Side-chain changes in a minibinder against an Acinetobacter hotdog fold protein

The surface covered by the binder was a largely nonpolar patch of helices and loops, bordered by basic side chains, on a hotdog fold domain-containing protein from an unclassified Acinetobacter. The 72-residue binder met it with its first helix, several strands and nearby loops. All structures and binding effects described here were computed, and none was measured.

Target sequence: MNNRTLNVWNIAKKLPLGKVLFNQMIQLKAPYFKSIRTKIIELRPDFCQVQMSKEKRILNHLDTVHAIALCNLAELTGGLMTEVTLPPSHRWIPDGMQVNYIKKATTDLTAVAYPLTPIQAGQSIPNRFVACVEVHDQNQALVFRAEINMWVTSR

Starting binder: GISEEYAKKLAPAMLAFFENDDPDRPLVVEDDNMRVRMRIKDGVARIRLRVRRPDGTFKVWRERDRLSPDDN

In silico complex, binder last:
């Protein structure tokens, strides 16, 4: 049962504080994500949405969200989207990321991930999968964009 | 608080449960403040949860959900 992440999400979100519970489960498997304060809002094939709180510890000396915290958020959001999008017969690993810092990030943020080219029904699973991540501030202004190159192989 | 402590206790147990290959073993997590029992059988998750509120009373949830088919 290799797409357990989507099943875990669907079960967890029905429980009290389910999104908090799910986030803690992710952080146990991938402790580096503890450095940002996030909540997964939605998770389904071809889509992930994550909110990130603006906190003092992730700000730079100009009171804006640090560039690396944005990259961490992008990896979380894009990685979750990829995990529930690819079939359980395949694994993935990021092998590059291109980022653009578009506007100073000074509020709580919302990240959305989607594939650059969705996999069509019946299509052979490609060796390359690109996760696009867009981050908007509380005024819905785009502040950051990433394209994460995933190398996809059979298990 | 109790709400965050609930999630802190339940999260590792759920991870272990979903990584366990024994379909007949339920998840059971219990202490003075909560009890969770979950079983997945034939693609259906059945969950019973009891959590102590701050006022000392208990709130009970029962959930049942048909999981997405996959090739598990």
């Amino acid at each position: 049962m290799n797409n357990r992440t989507l099943n875990v999400w669907n079960i967890a979100k029905k429980l009290p504080l389910g999104k908090v519970l799910f986030n803690q489960m992710i952080q146990l498997k991938a402790p580096y994500f503890k450095s940002i304060r996030t909540k997964i809002i939605e998770l389904r094939p071809d889509f992930c949405q994550v909110q990130m709180s603006k906190e003092k510890r992730i700000l730079n000396h100009l009171d804006t969200v640090h560039a690396i915290a944005l990259c961490n958020l992008a990896e979380l959001t894009g990685g979750l989207m990829t995990e529930v999008t690819l079939p359980p017969s395949h694994r993935w690993i990021p092998d590059g990321m291109q980022v653009n810092y578009i506007k100073k990030a000074t509020t709580d943020l919302t990240a959305v991930a989607y594939p650059l080219t969705p996999i069509q029904a019946g299509q052979s699973i490609p060796n390359r999968f690109v996760a696009c991540v867009e981050v908007h501030d509380q005024n819905q202004a785009l502040v950051f964009r990433a394209e994460i190159n995933m190398w996809v192989t059979s298990r | 608080g109790i709400s965050e402590e609930y999630a802190k206790k339940l999260a590792p147990a759920m991870l272990a449960f979903f990584e366990n290959d024994d379909p007949d073993r339920p998840l059971v997590v219990e202490d003075d403040n909560m009890r969770v029992r979950m079983r997945i059988k034939d693609g259906v998750a059945r969950i019973r949860l009891r959590v102590r509120r701050p006022d000392g009373t208990f709130k009970v949830w029962r959930e049942r959900d048909r999981l997405s088919p996959d090739d598990n």

Each mutant was built on and compared with the reference, the best design up to that point. Residues belong to the binder unless labelled as the target's.

The first mutant was A7I/P26S/S68D. Helix residue A7 touched target L21, strand residue P26 had no lasting contact, and loop residue S68 grazed target N7. Predicted binding was stronger, and the mutant became the reference. I7 reached target L17, V20, L21 and Q24, while D68 met target M1. The larger side chain plausibly covered more nonpolar surface, although no change was tested alone.

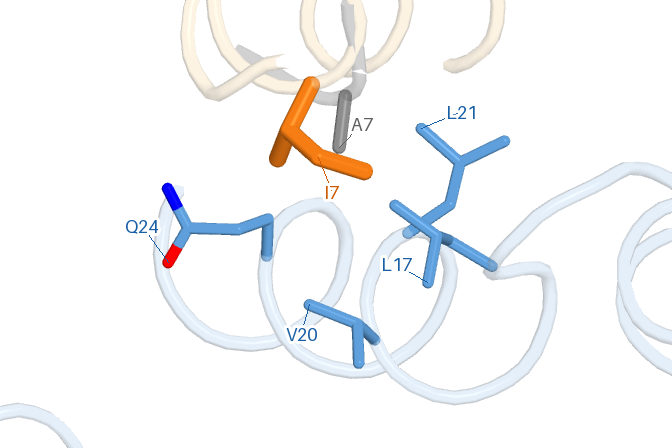
A7I beside target L17, V20, L21 and Q24, with the old side chain gray, the new one orange and target residues blue. Each close-up shows one of several predicted models, with close polar atoms joined by dashes; the description keeps to bonds found in a majority of the models.

A11F replaced a helix alanine lying against target Q24. This mutant was predicted to bind far more weakly. It could not be placed reliably on the target, probably because the ring lacked room between the helices.

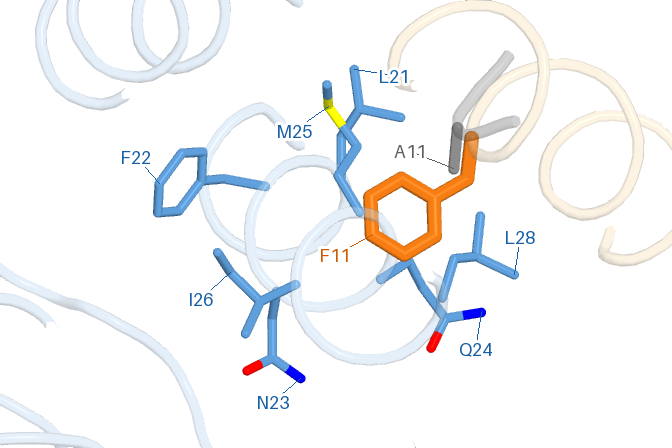
A11F overlaid on the reference pose, near target L21, Q24, M25 and L28.

F17L/V51L/W61Y altered F17 in the helix and V51 in the third strand, neither in steady contact, and W61 in the fourth strand, which touched target P16. Predicted affinity was higher, and all three changes were kept. L51 and Y61 both met target P16, and D65 gained a salt bridge to target K14. A better fit around the proline may explain the joint effect.

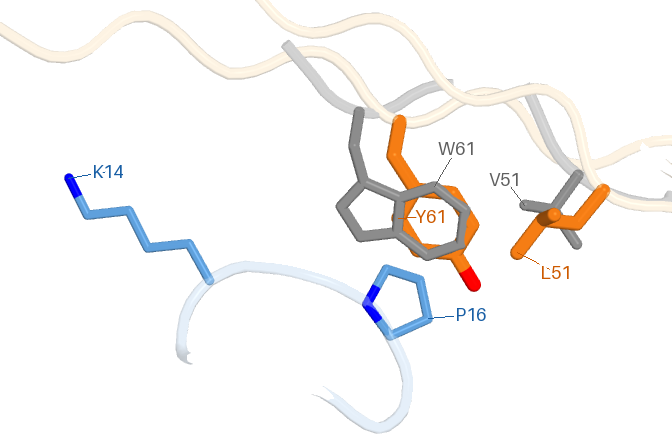
W61Y and V51L with target K14 and P16.

D71A changed a loop residue near the C-terminus whose backbone hydrogen-bonded to target N2. It was expected to enhance affinity and was carried forward. A71 rested against target L6, and N72 gained a hydrogen bond to the backbone of target L86. A small nonpolar group probably suited the leucine better than a carboxylate and let the tail settle.

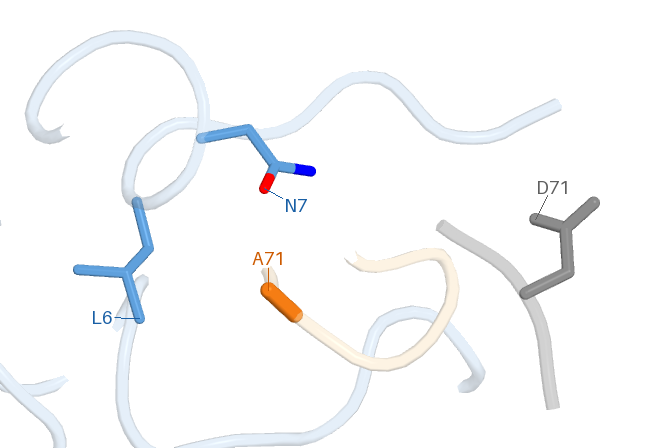
D71A near target L6 and N7, with the old binder overlaid on the new pose.

A11I returned to the helix alanine, now touching target Q24 and M25. Predicted binding was much weaker. The isoleucine added target L21 to those contacts, but I7 lost target L21 and Q24, and P12 lost target L28. The branched side chain apparently wedged its neighbors away from the surface.

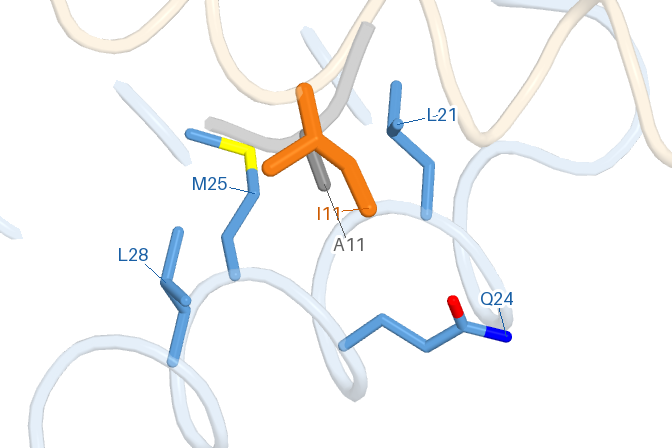
A11I with target L21, Q24, M25 and L28.

M14V shortened a helix residue nestled among target A12, L15, L21 and M25. The change was predicted to diminish binding. Of those partners V14 retained only target M25, suggesting that methionine's length and flexibility were needed to fill this nonpolar recess.

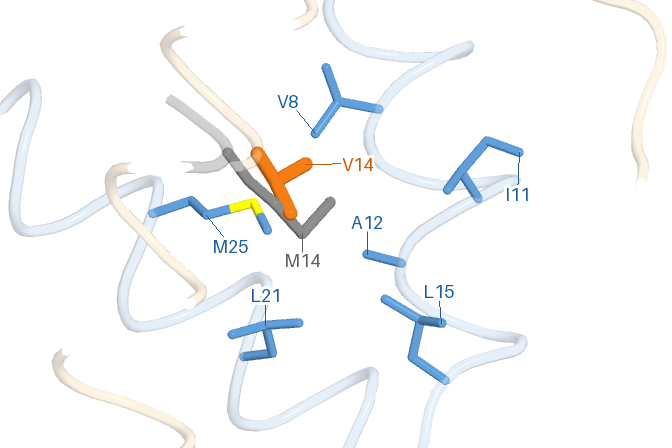
M14V amid target A12, L15, L21 and M25.

Y6F removed the hydroxyl from a helix tyrosine that touched target P16 and L17 and hydrogen-bonded to the proline's backbone. Predicted affinity was lower. F6 kept no steady contact, so the hydrogen bond had probably held the ring against the target loop.

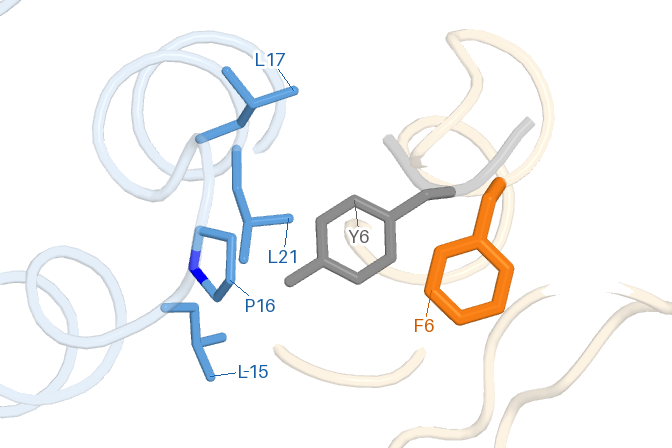
Y6F beside target L15, P16, L17 and L21.

In P12A/L15A/P69D, helix residue P12 had touched target L28, binder L15 had touched target M25 and K29, and loop residue P69 had no regular partner. The mutant was predicted to bind much more weakly. The alanines only grazed target L28 and M25, D69 brushed target N7, and Y6 lost its hydrogen bond. Reduced nonpolar contact along the helix was a likely contributor.

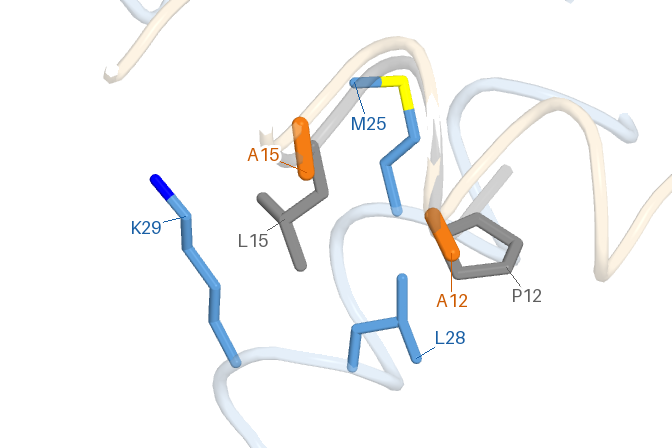
L15A and P12A with target M25, L28 and K29.

M14Q/L51F/E63F changed the methionine in the recess and two strand residues, L51 against target P16 and E63 against target K14. Predicted affinity was far lower, and no dependable binding arrangement emerged. Burying a polar amide or crowding the target loop with rings could each have contributed.

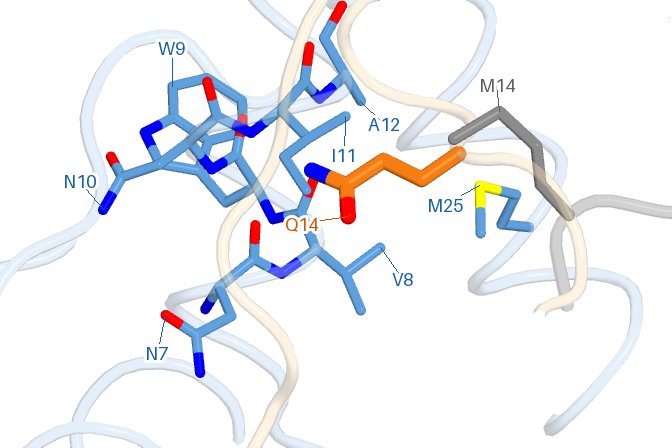
M14Q overlaid on the reference pose, near target V8, I11, A12 and M25.

I7L/L10V/A71N replaced I7, which touched target V20, L21 and Q24, its helix neighbor L10, on target L21, and A71, on target L6. The combination was expected to reduce affinity sharply. L7 missed target V20, V10 still met target L21, and N71 left target L6 and only skimmed target N10. Nonpolar contact seemed to suffer at both helix and tail.

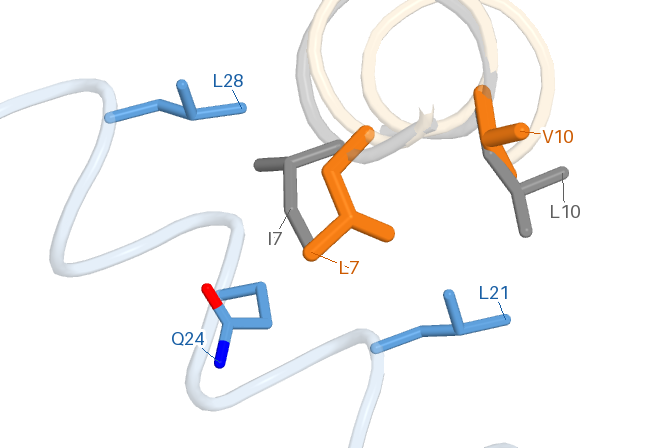
I7L and L10V near target L21, Q24 and L28, with the old binder overlaid on the new pose.

P12A/D21S/N72D altered the proline on target L28, a loop aspartate without steady contact, and the terminal asparagine. N72 had hydrogen-bonded to the backbones of target L6, E83 and L86 and touched target P87 and P88. Predicted binding was weaker. Neither S21 nor D72 engaged the target, A71 lost target L6, and binder A12 scarcely reached target L28. Aspartate's side chain cannot donate hydrogen bonds to backbone carbonyls, which may have released the tail.

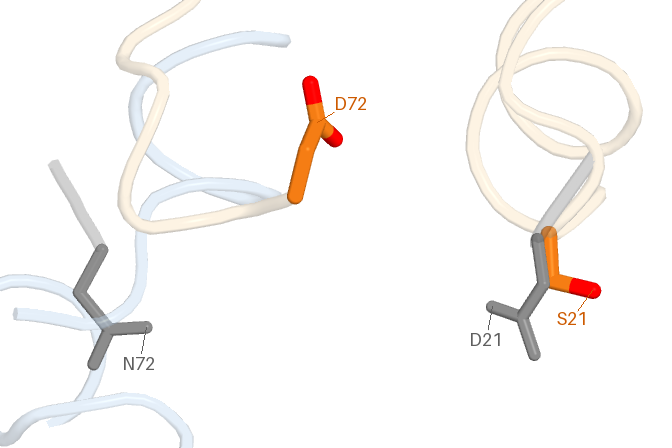
N72D and D21S, with the old binder overlaid on the new pose.

P12F/Y61F/P69H changed the contacts with target L28 and P16 made by P12 and Y61, along with the unengaged P69. This mutant was predicted to bind more weakly. The H69 backbone hydrogen-bonded to target N2, but F12 only brushed target L28, and both F61 and Y6 lost target P16. The Y61 hydroxyl may have helped position its ring, though its role was not isolated.

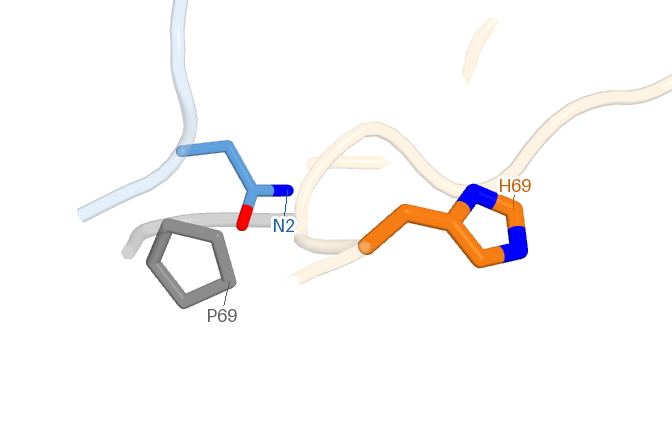
P69H near target N2, with the old binder overlaid on the new pose.

D65R reversed the charge of the strand residue salt-bridged to target K14. Predicted affinity was essentially unchanged, and the reference was retained. R65 touched target N10 and I11 while lying near the like charge of target K14, and L67 lost target I11. Either the salt bridge contributed little or the new contacts offset its loss.

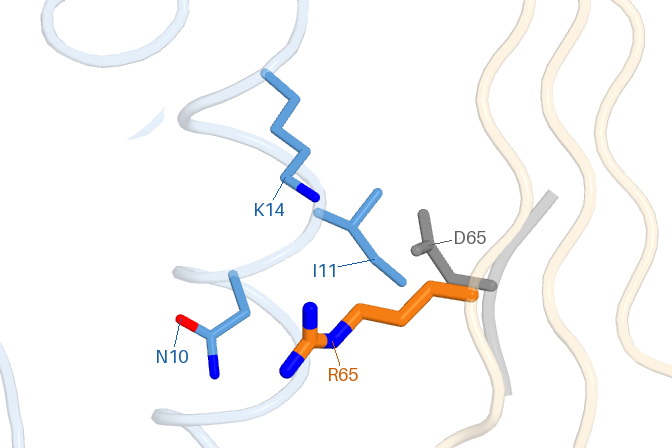
D65R with target N10, I11 and K14.

A11Y/E63Y/D65H replaced the alanine facing target Q24 and M25 and both acidic residues touching target K14. It was predicted to diminish binding greatly. Y63 spread over target K14, L15 and P16, hydrogen-bonding to the lysine's backbone, and H65 met target N10 and I11. Y11 touched target M25 and L28, but I7, P12 and M14 lost contacts, again suggesting crowding at position 11.

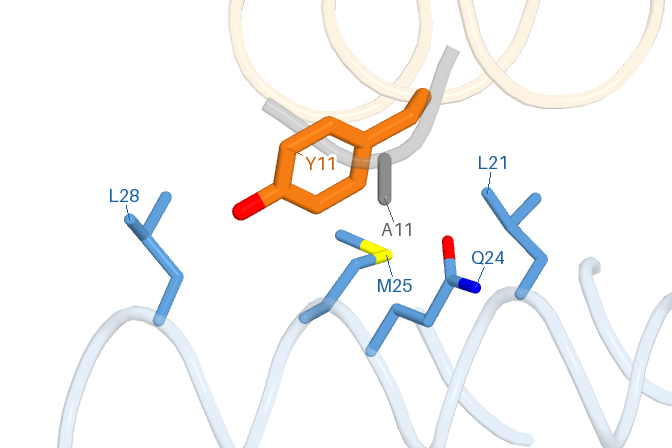
A11Y with target L21, Q24, M25 and L28.

D65R/A71D/N72D combined the charge reversal beside target K14 with changes to the tail, which had contacted target L6, E83 and L86 to P88. Predicted binding was far weaker, and the binder's placement became uncertain. Because D65R alone had been tolerated, the two aspartates were the likelier cause.

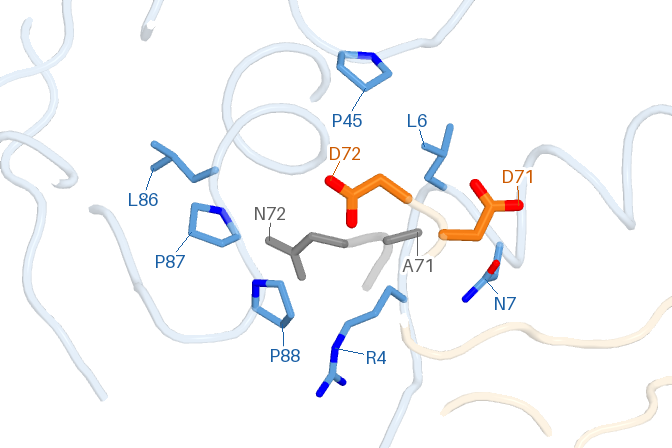
N72D and A71D overlaid on the reference pose, near target L6, L86, P87 and P88.

F18Y/D21E/N72H altered the helix phenylalanine on target V8 and I11, the unengaged D21 and the hydrogen-bonded N72. These changes were expected to reduce affinity. The binder shifted, with Y18 touching target R4, T5, V8 and K29 and its backbone hydrogen-bonding to that arginine. E21 grazed target R4, H72 found no stable partner, and L51 and Y61 lost target P16. Either the added hydroxyl or the loosened tail might have prompted the shift.

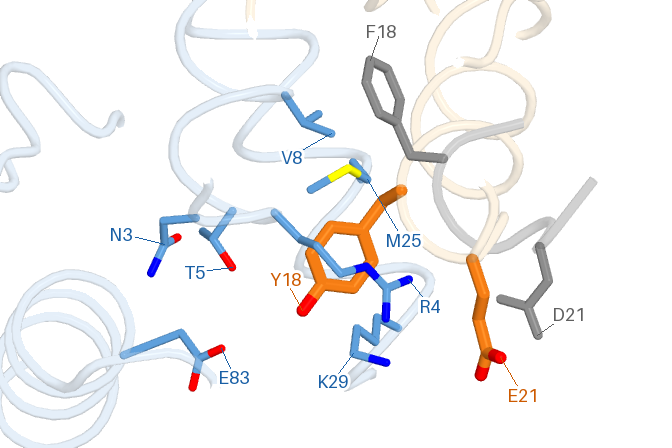
F18Y and D21E with target R4, T5, V8 and K29.

M14E/Y61H/D68Q changed the methionine in the recess, the tyrosine on target P16 and a loop residue whose backbone hydrogen-bonded to target N7. Predicted affinity was much lower, with no trustworthy model of the complex. A charge among nonpolar target residues was a plausible cause, although the changes were not separated.

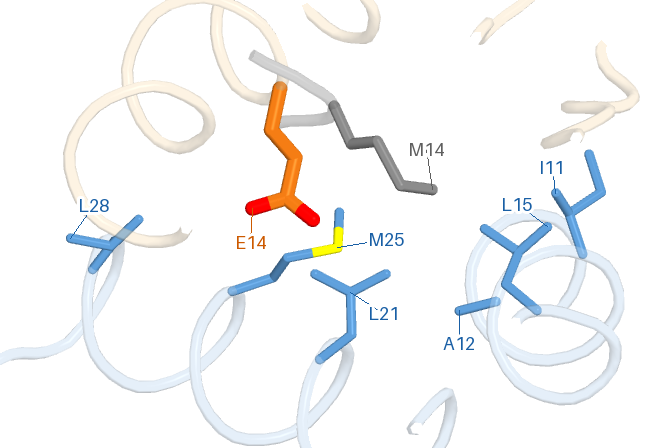
M14E overlaid on the reference pose, near target A12, L15, L21 and M25.

The best design overall carried A7I/F17L/P26S/V51L/W61Y/S68D/D71A. It had a confidently modelled interface and was predicted to bind far more tightly than the starting binder.

Final binder: GISEEYIKKLAPAMLALFENDDPDRSLVVEDDNMRVRMRIKDGVARIRLRLRRPDGTFKVYRERDRLDPDAN

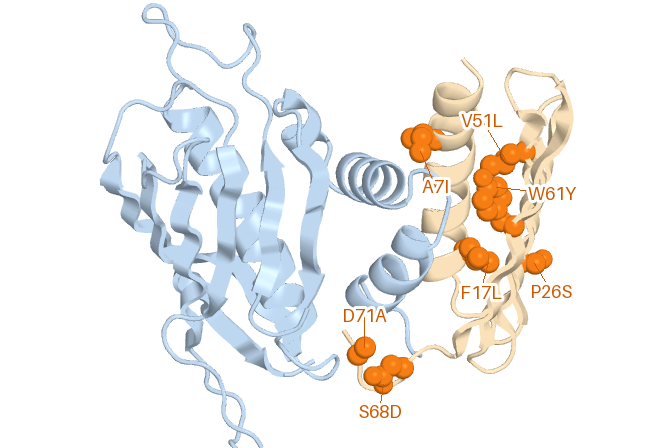
The final complex, with the target pale blue, the binder pale orange and side chains that differ from the start as orange spheres.

Overall, the predictions favored a nonpolar helix face fitted closely to the target. It combined isoleucine at position 7, a small alanine at 11 and a long, flexible methionine at 14, supported by binder L10, P12, L15 and F18. Around target P16 they favored a hydrogen-bonding tyrosine at 6, with leucine at 51 and tyrosine at 61. In the tail they favored alanine at 71 against target L6 and asparagine at 72 to bond with the target backbone. Single changes supported the preferences at 6, 11, 14 and 71, whereas the others rested on combinations, and position 65 tolerated either charge. The predictions disfavored bulk at 11, a short or polar side chain at 14, loss of the Y6 hydroxyl, trimming of the helix face and acidic residues at 71 and 72.